Nanobody design against a thioredoxin-like protein

The target was a thioredoxin-like fold domain-containing protein from Pogseptimavirus VspSw1: MKIYLFSSNGCYPCEKAQDVVSKILKENPLIDIIKVTRPDPLFASYGVVMVPTLLIDPGDKPGAALVGVSNITKVEVEGLLRDFGFLQ

The starting nanobody was: QVQLVESGGGLVQAGGSLRLSCAASRSDVTLLRVGWYRQAPGKQRELVADIMLDGRTGYADSVKGRFTIARDNAKNTAYLQMNSLKPEDTAVYYCNALVDAGILLLLWGQGTQVTVSS

Structure prediction before any mutation:
Amino acid sequence: MKIYLFSSNGCYPCEKAQDVVSKILKENPLIDIIKVTRPDPLFASYGVVMVPTLLIDPGDKPGAALVGVSNITKVEVEGLLRDFGFLQ
Amino acid sequence: QVQLVESGGGLVQAGGSLRLSCAASRSDVTLLRVGWYRQAPGKQRELVADIMLDGRTGYADSVKGRFTIARDNAKNTAYLQMNSLKPEDTAVYYCNALVDAGILLLLWGQGTQVTVSS
């Protein structure tokens, strides 16, 4: 299972998304979110065009991602984590 | 929860045809861009074809003239017609879609195996 935050250097919306991620990681120390910064072949591998994108790849079933800083909120990210069984 | 549901994979002899389908599990969402990707063992996932909401399409060079992507927006479904199949087309095929469900989501299907025997 992999969770990625797709990002770019010099991207203020990505910094805002990172702030959300950092708060979630502080509250949930068993969760790991891997930052992926342009350029990286993982962008093409996952079909990620826009940053920030927060993507969950469970490995054994279809993944999902939140696209854009307006959708990468604590509520939405926690909801997605619950959908995949990582939060109650 | 919205899921993408793929169907239409299978085993086929070289020269044969298959039609893959990708449908949203709910009718109250909009599929924006839909793409078909494939991944052969030991290789990176690669884009095969995509289609925009307005019907514009793109194809990988390796499938041009053999594969056709289409969409039926009334059914929230995209199709990949694969003709003149070759053993090199053997892979797991994945549907990927940007979906407007009130929030903007990128979703992946579970994958469907396509095996082309010589």

All structures and outcomes here come from a prediction model, and real binding may differ. Residues are numbered sequentially along each chain, not by an antibody scheme.

The site centred on the target's A64–V67 strand. Binder CDR3 lay along it, with L104 and L106 making backbone hydrogen bonds to target V67 and A65. From the binder framework, Y37 rested on target G47, W108 on Y46 and Q110 on P62. Each round was compared with the parent sequence, the best design up to that point.

Round 1. The replacements I103L/L104N altered neighbouring CDR3 residues. Binder I103 had packed against target E76, while L104 had both covered V67 and hydrogen-bonded to its backbone. The variant was a poorer predicted binder and could not be placed reliably. A polar asparagine probably made an inferior partner for valine, although this round alone could not separate the replacements.

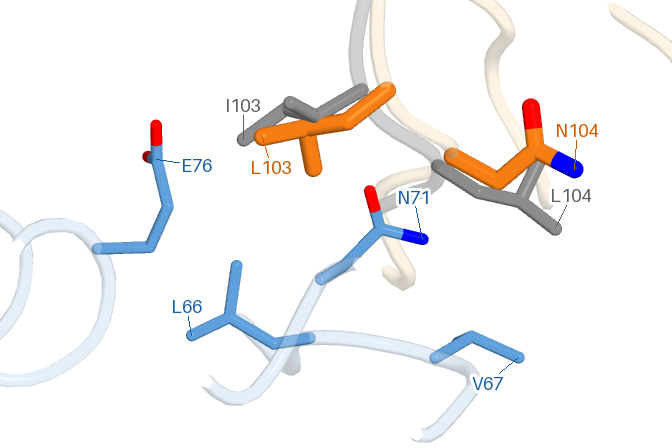
I103L/L104N laid onto the parent's pose near target L66, V67, N71 and E76, with old side chains gray, new ones orange and target residues blue. Dashes in these pictures mark polar contacts in a single prediction; the description keeps to bonds found in a majority of the models.

Round 2. L104A/L106T changed both leucines that paired with the target strand, one covering V67 and the other V48 and A65. By the model, binding became far less likely, and no dependable pose emerged. Alanine and threonine retain the backbone groups needed for pairing, so the loss may lie in their smaller hydrophobic surface.

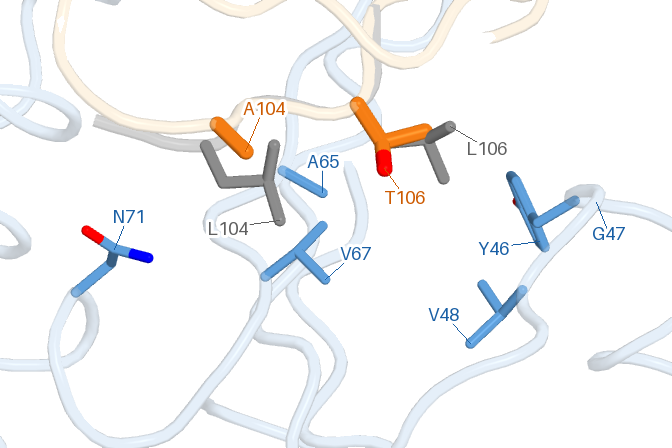
L104A/L106T overlaid on the parent's pose, with target V48, A65 and V67.

Round 3. L106I/L107V replaced the binder leucines lying against target V48 and A65, and against A64, respectively. The result was a much poorer predicted binder with an uncertain placement. Both new residues are hydrophobic but branch at the beta carbon, close to the backbone, which suggests that shape mattered as well as hydrophobicity.

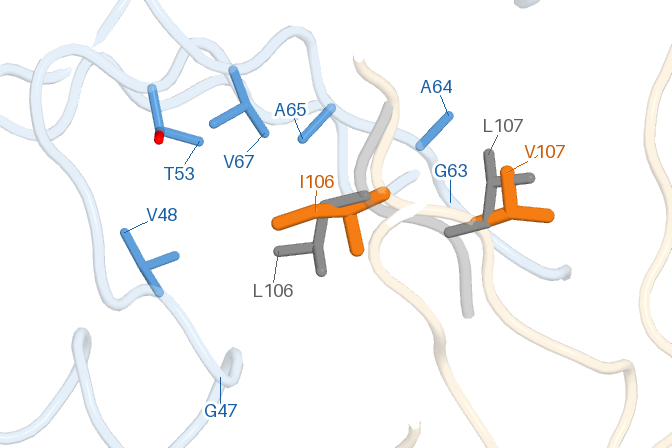
L106I/L107V beside target V48, A64 and A65.

Round 4. In I103S/L105I, the first position had touched target E76, and the second had only grazed A65, L66 and V67. This variant was much less likely to bind, by the model, and its contacts could not be assigned. Serine may have been too small and polar to replace isoleucine's packing, but either replacement could have contributed.

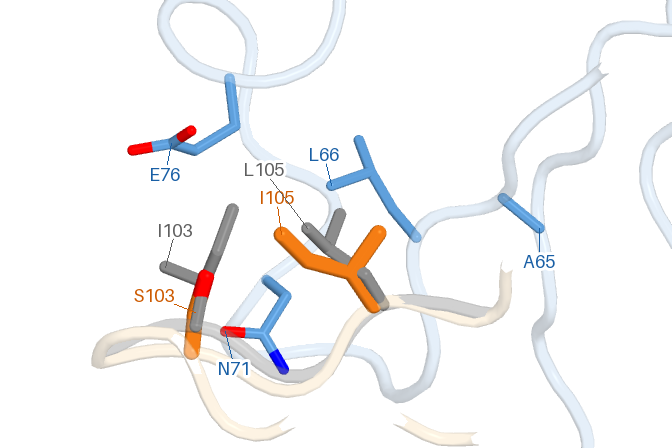
I103S/L105I superposed on the parent's pose, near target A65, L66, N71 and E76.

Round 5. L104K/L107F changed the binder side chains resting on target V67 and A64. The model rated binding less likely and settled on no clear arrangement. A charge beside valine, or a rigid ring beside the strand, could each have disturbed the fit.

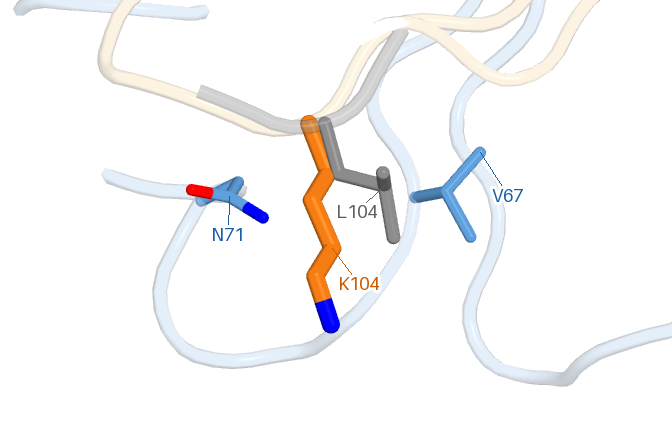
L104K with target V67 and N71.

Round 6. L104I/L105F combined a change at the leucine covering target V67 with one at its lightly contacting neighbour. A far poorer predicted binder resulted, with no trustworthy pose. Both positions stayed nonpolar, so altered branching or added bulk was the more plausible cause.

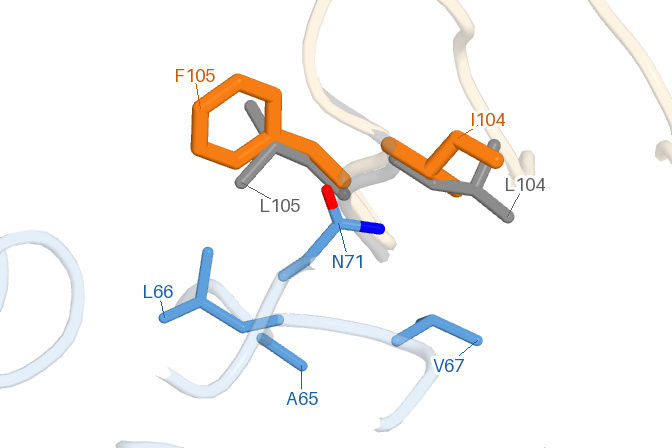
L104I/L105F alongside target A65, L66, V67 and N71.

Round 7. L105I was tested alone, at the position that brushed target A65 through V67. It was less likely to bind, by the model, and lacked a reliable placement. The sparse original contacts did not explain this; leucine may have helped to shape CDR3. The drop was smaller than in round 4, suggesting that I103S had added to the loss there.

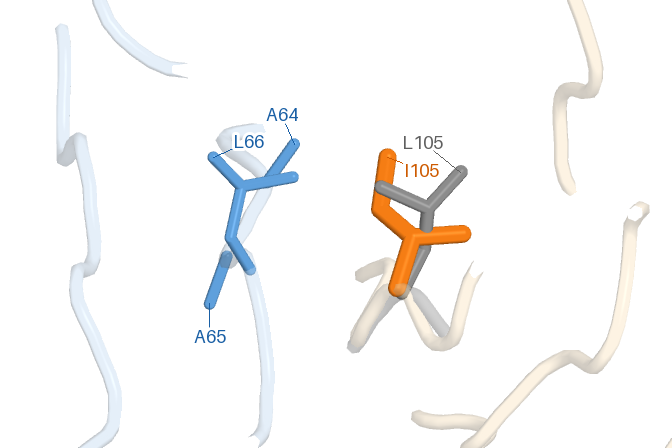
L105I next to target A64, A65 and L66.

Round 8. I103L, also tested alone, changed the residue packed against target E76. The variant was about as good a predicted binder as the parent sequence, which was retained. L103 lay against target N71 instead, apparently trading one contact for a comparable one. This pointed to L104N as the source of the loss in round 1.

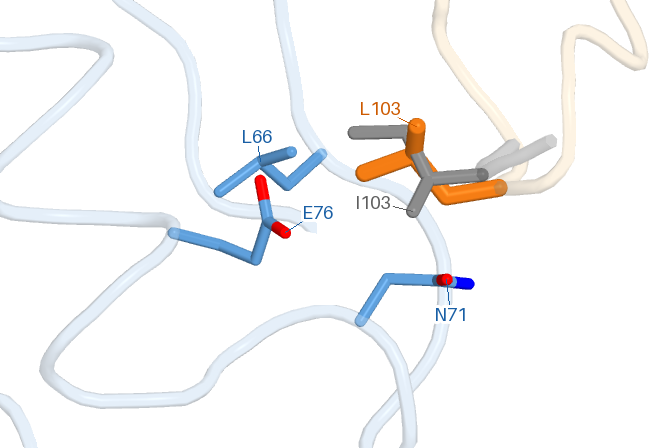
I103L among target L66, N71 and E76.

Round 9. G58N/I103V paired a CDR2 position that had no steady target contact with the CDR3 position touching E76. This was a better predicted binder and became the parent sequence. V103 still packed on E76, N58 made no lasting contact, and binder L104 gained a backbone hydrogen bond to target N71. The shorter valine may have let the loop settle closer, though an indirect effect of G58N could not be excluded.

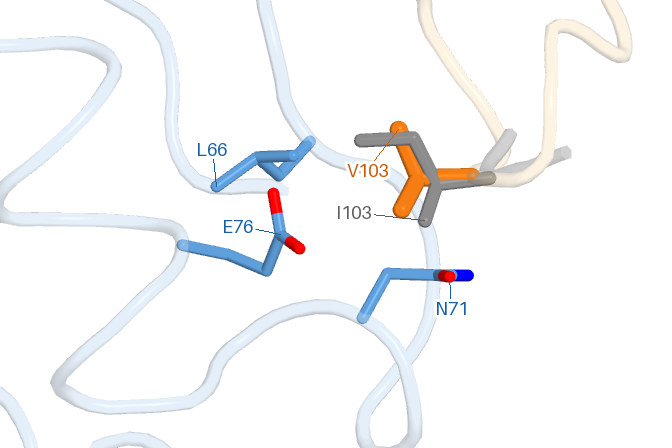
I103V with target L66, N71 and E76.

Round 10. L104D/L107P replaced the leucine now engaging target V67 and N71, together with the one on A64. Binding was far less likely, by the model, and the pose was unresolved. Aspartate is costly to bury against valine, and proline restricts the backbone and lacks an amide hydrogen, so either could have disrupted the strand pairing.

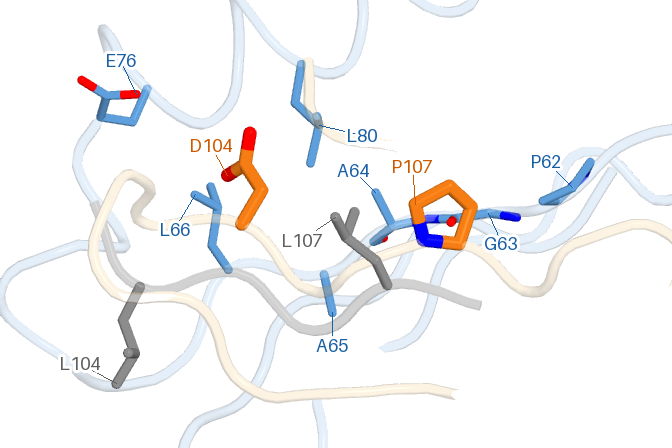
L104D/L107P laid onto the parent's pose, near target P62–L66, E76 and L80.

Round 11. T30I/M52E changed a residue in CDR1 and another in CDR2, neither in steady contact with the target. The model judged the variant more likely to bind, and both replacements were carried forward. Neither new side chain made a lasting contact, so the interface offered no explanation for the gain.

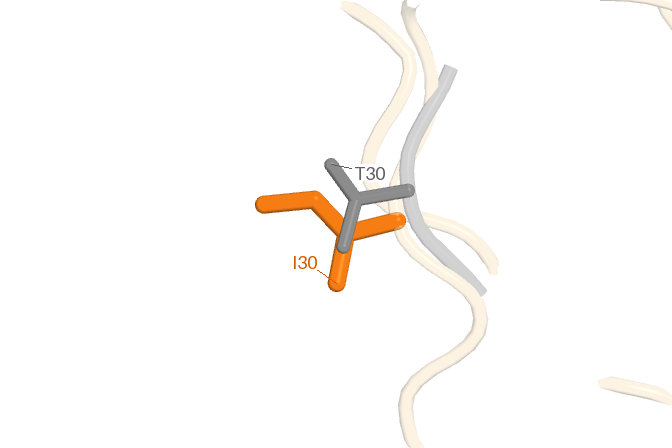
T30I, with no target residue near enough to be drawn.

Round 12. L98D/L105V altered binder L98, which packed on target V67, and L105, which skimmed the same strand. The pair gave a much poorer predicted binder that could not be positioned with confidence. Aspartate probably suited the hydrophobic patch badly, and valine shares the beta branching of the isoleucine tried in round 7.

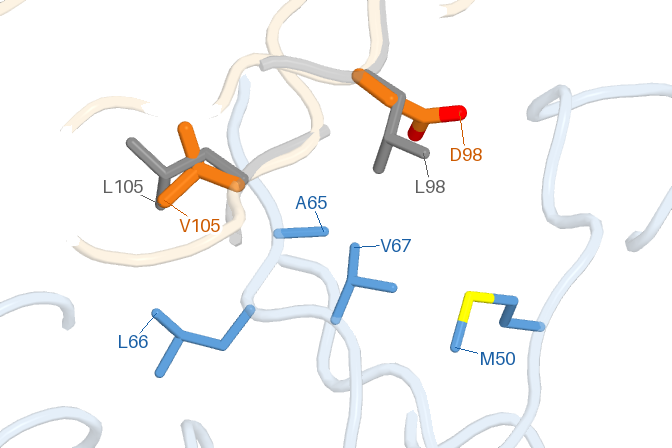
L98D/L105V near target M50, A65, L66 and V67.

Round 13. N96S shortened a CDR3 residue that had made only glancing contact with target Y46 and G47. The variant was more likely to bind, by the model, and became the parent sequence. S96 had no steady target contact. Removing an amide from the edge of the interface may have eased crowding or avoided partly burying a polar group.

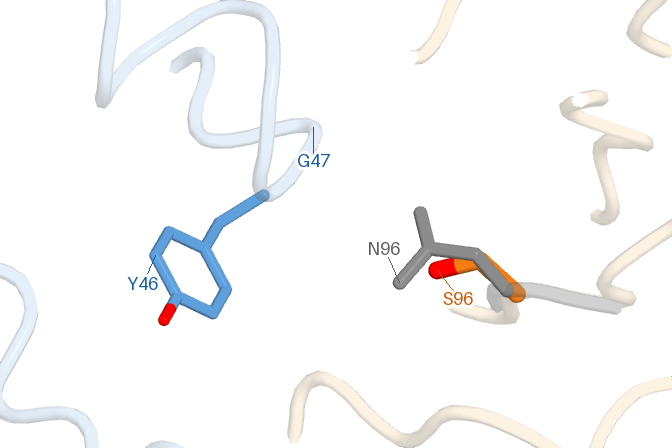
N96S beside target Y46 and G47.

Round 14. L106V/L107D changed the leucine that packed on target V48 and hydrogen-bonded to A65, along with the leucine on A64. The design was a far poorer predicted binder, with no credible pose. Valine may have fallen short of V48, while aspartate would have brought a charge against a nonpolar surface.

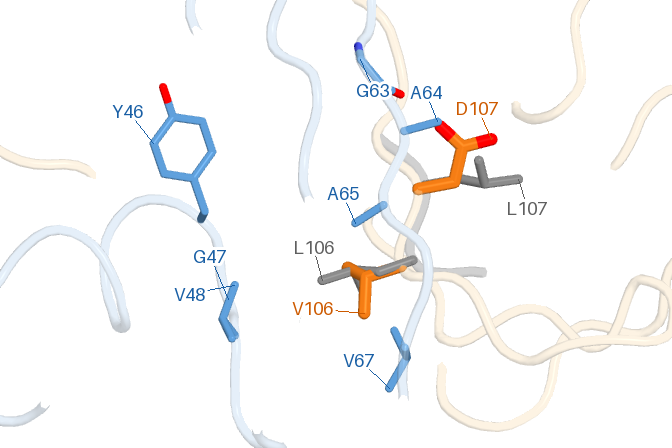
L106V/L107D overlaid on the parent's pose, with target V48, A64 and A65.

Round 15. R33Y/L106Y introduced tyrosines at a CDR1 position that grazed target G47 and V49 and at the CDR3 position covering V48. By the model, the variant was much less likely to bind, and its placement was uncertain. A ring may have been too large at 106, but the effect of losing R33 was not isolated.

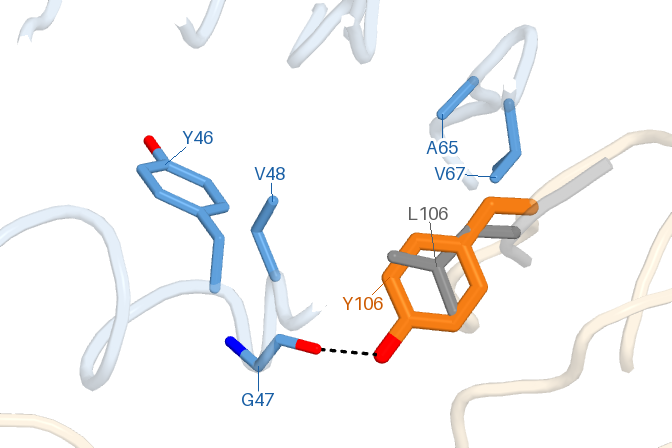
L106Y near target Y46, G47, V48, A65 and V67.

Round 16. V103Y enlarged a residue that by now packed against both target N71 and E76. This single replacement made a far poorer predicted binder, without a dependable pose. Since isoleucine, leucine and valine had all been accommodated, tyrosine probably exceeded the space beside these helical residues.

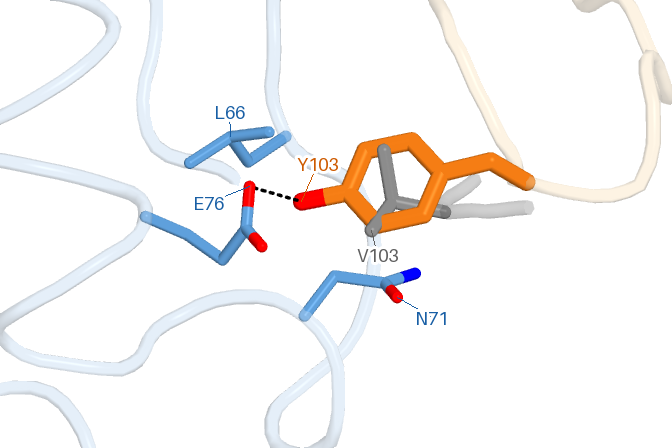
V103Y with target L66, N71 and E76.

The best design came from round 13 and carried T30I/M52E/G58N/N96S/I103V: QVQLVESGGGLVQAGGSLRLSCAASRSDVILLRVGWYRQAPGKQRELVADIELDGRTNYADSVKGRFTIARDNAKNTAYLQMNSLKPEDTAVYYCSALVDAGVLLLLWGQGTQVTVSS

It was a far better predicted binder than the starting nanobody, although confidence in its interface was only moderate. Binder W108 now packed on target Y46, L55, G63 and A64, without its original hydrogen bond to the Y46 backbone.

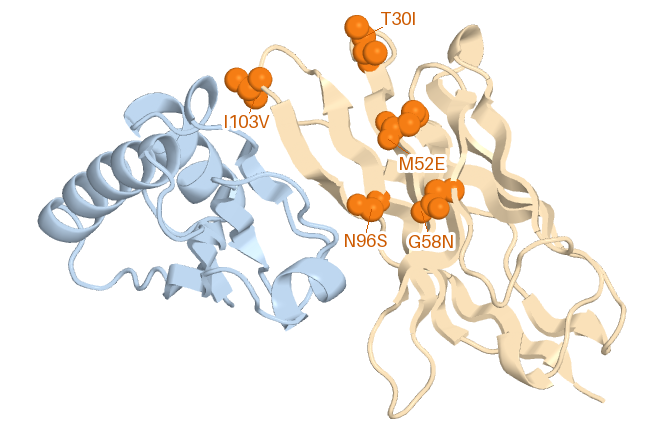
The final complex, with the target pale blue, the binder pale orange and the side chains that differ from the start as orange spheres.

For this target, the predictions favor a CDR3 whose backbone pairs with target A65 and V67 and also hydrogen-bonds to N71. Binder leucines carry the packing: L98 and L104 on V67, L106 on V48, and L107 on A64. Framework Y37, W108 and Q110 extend the interface over target G47, Y46 and P62. Leucine is also preferred at binder position 105 despite its slight contact. Position 103 suits a modest aliphatic side chain against target N71 and E76, and serine is favored over asparagine at 96.

The predictions argue against an aromatic ring at 103 and against replacing L98 or the L104–L107 run, whether with charged, polar, smaller, aromatic or beta-branched residues. Most of those leucine replacements were tested in pairs, so the evidence for keeping the leucines as a group is firmer than that for any one of them.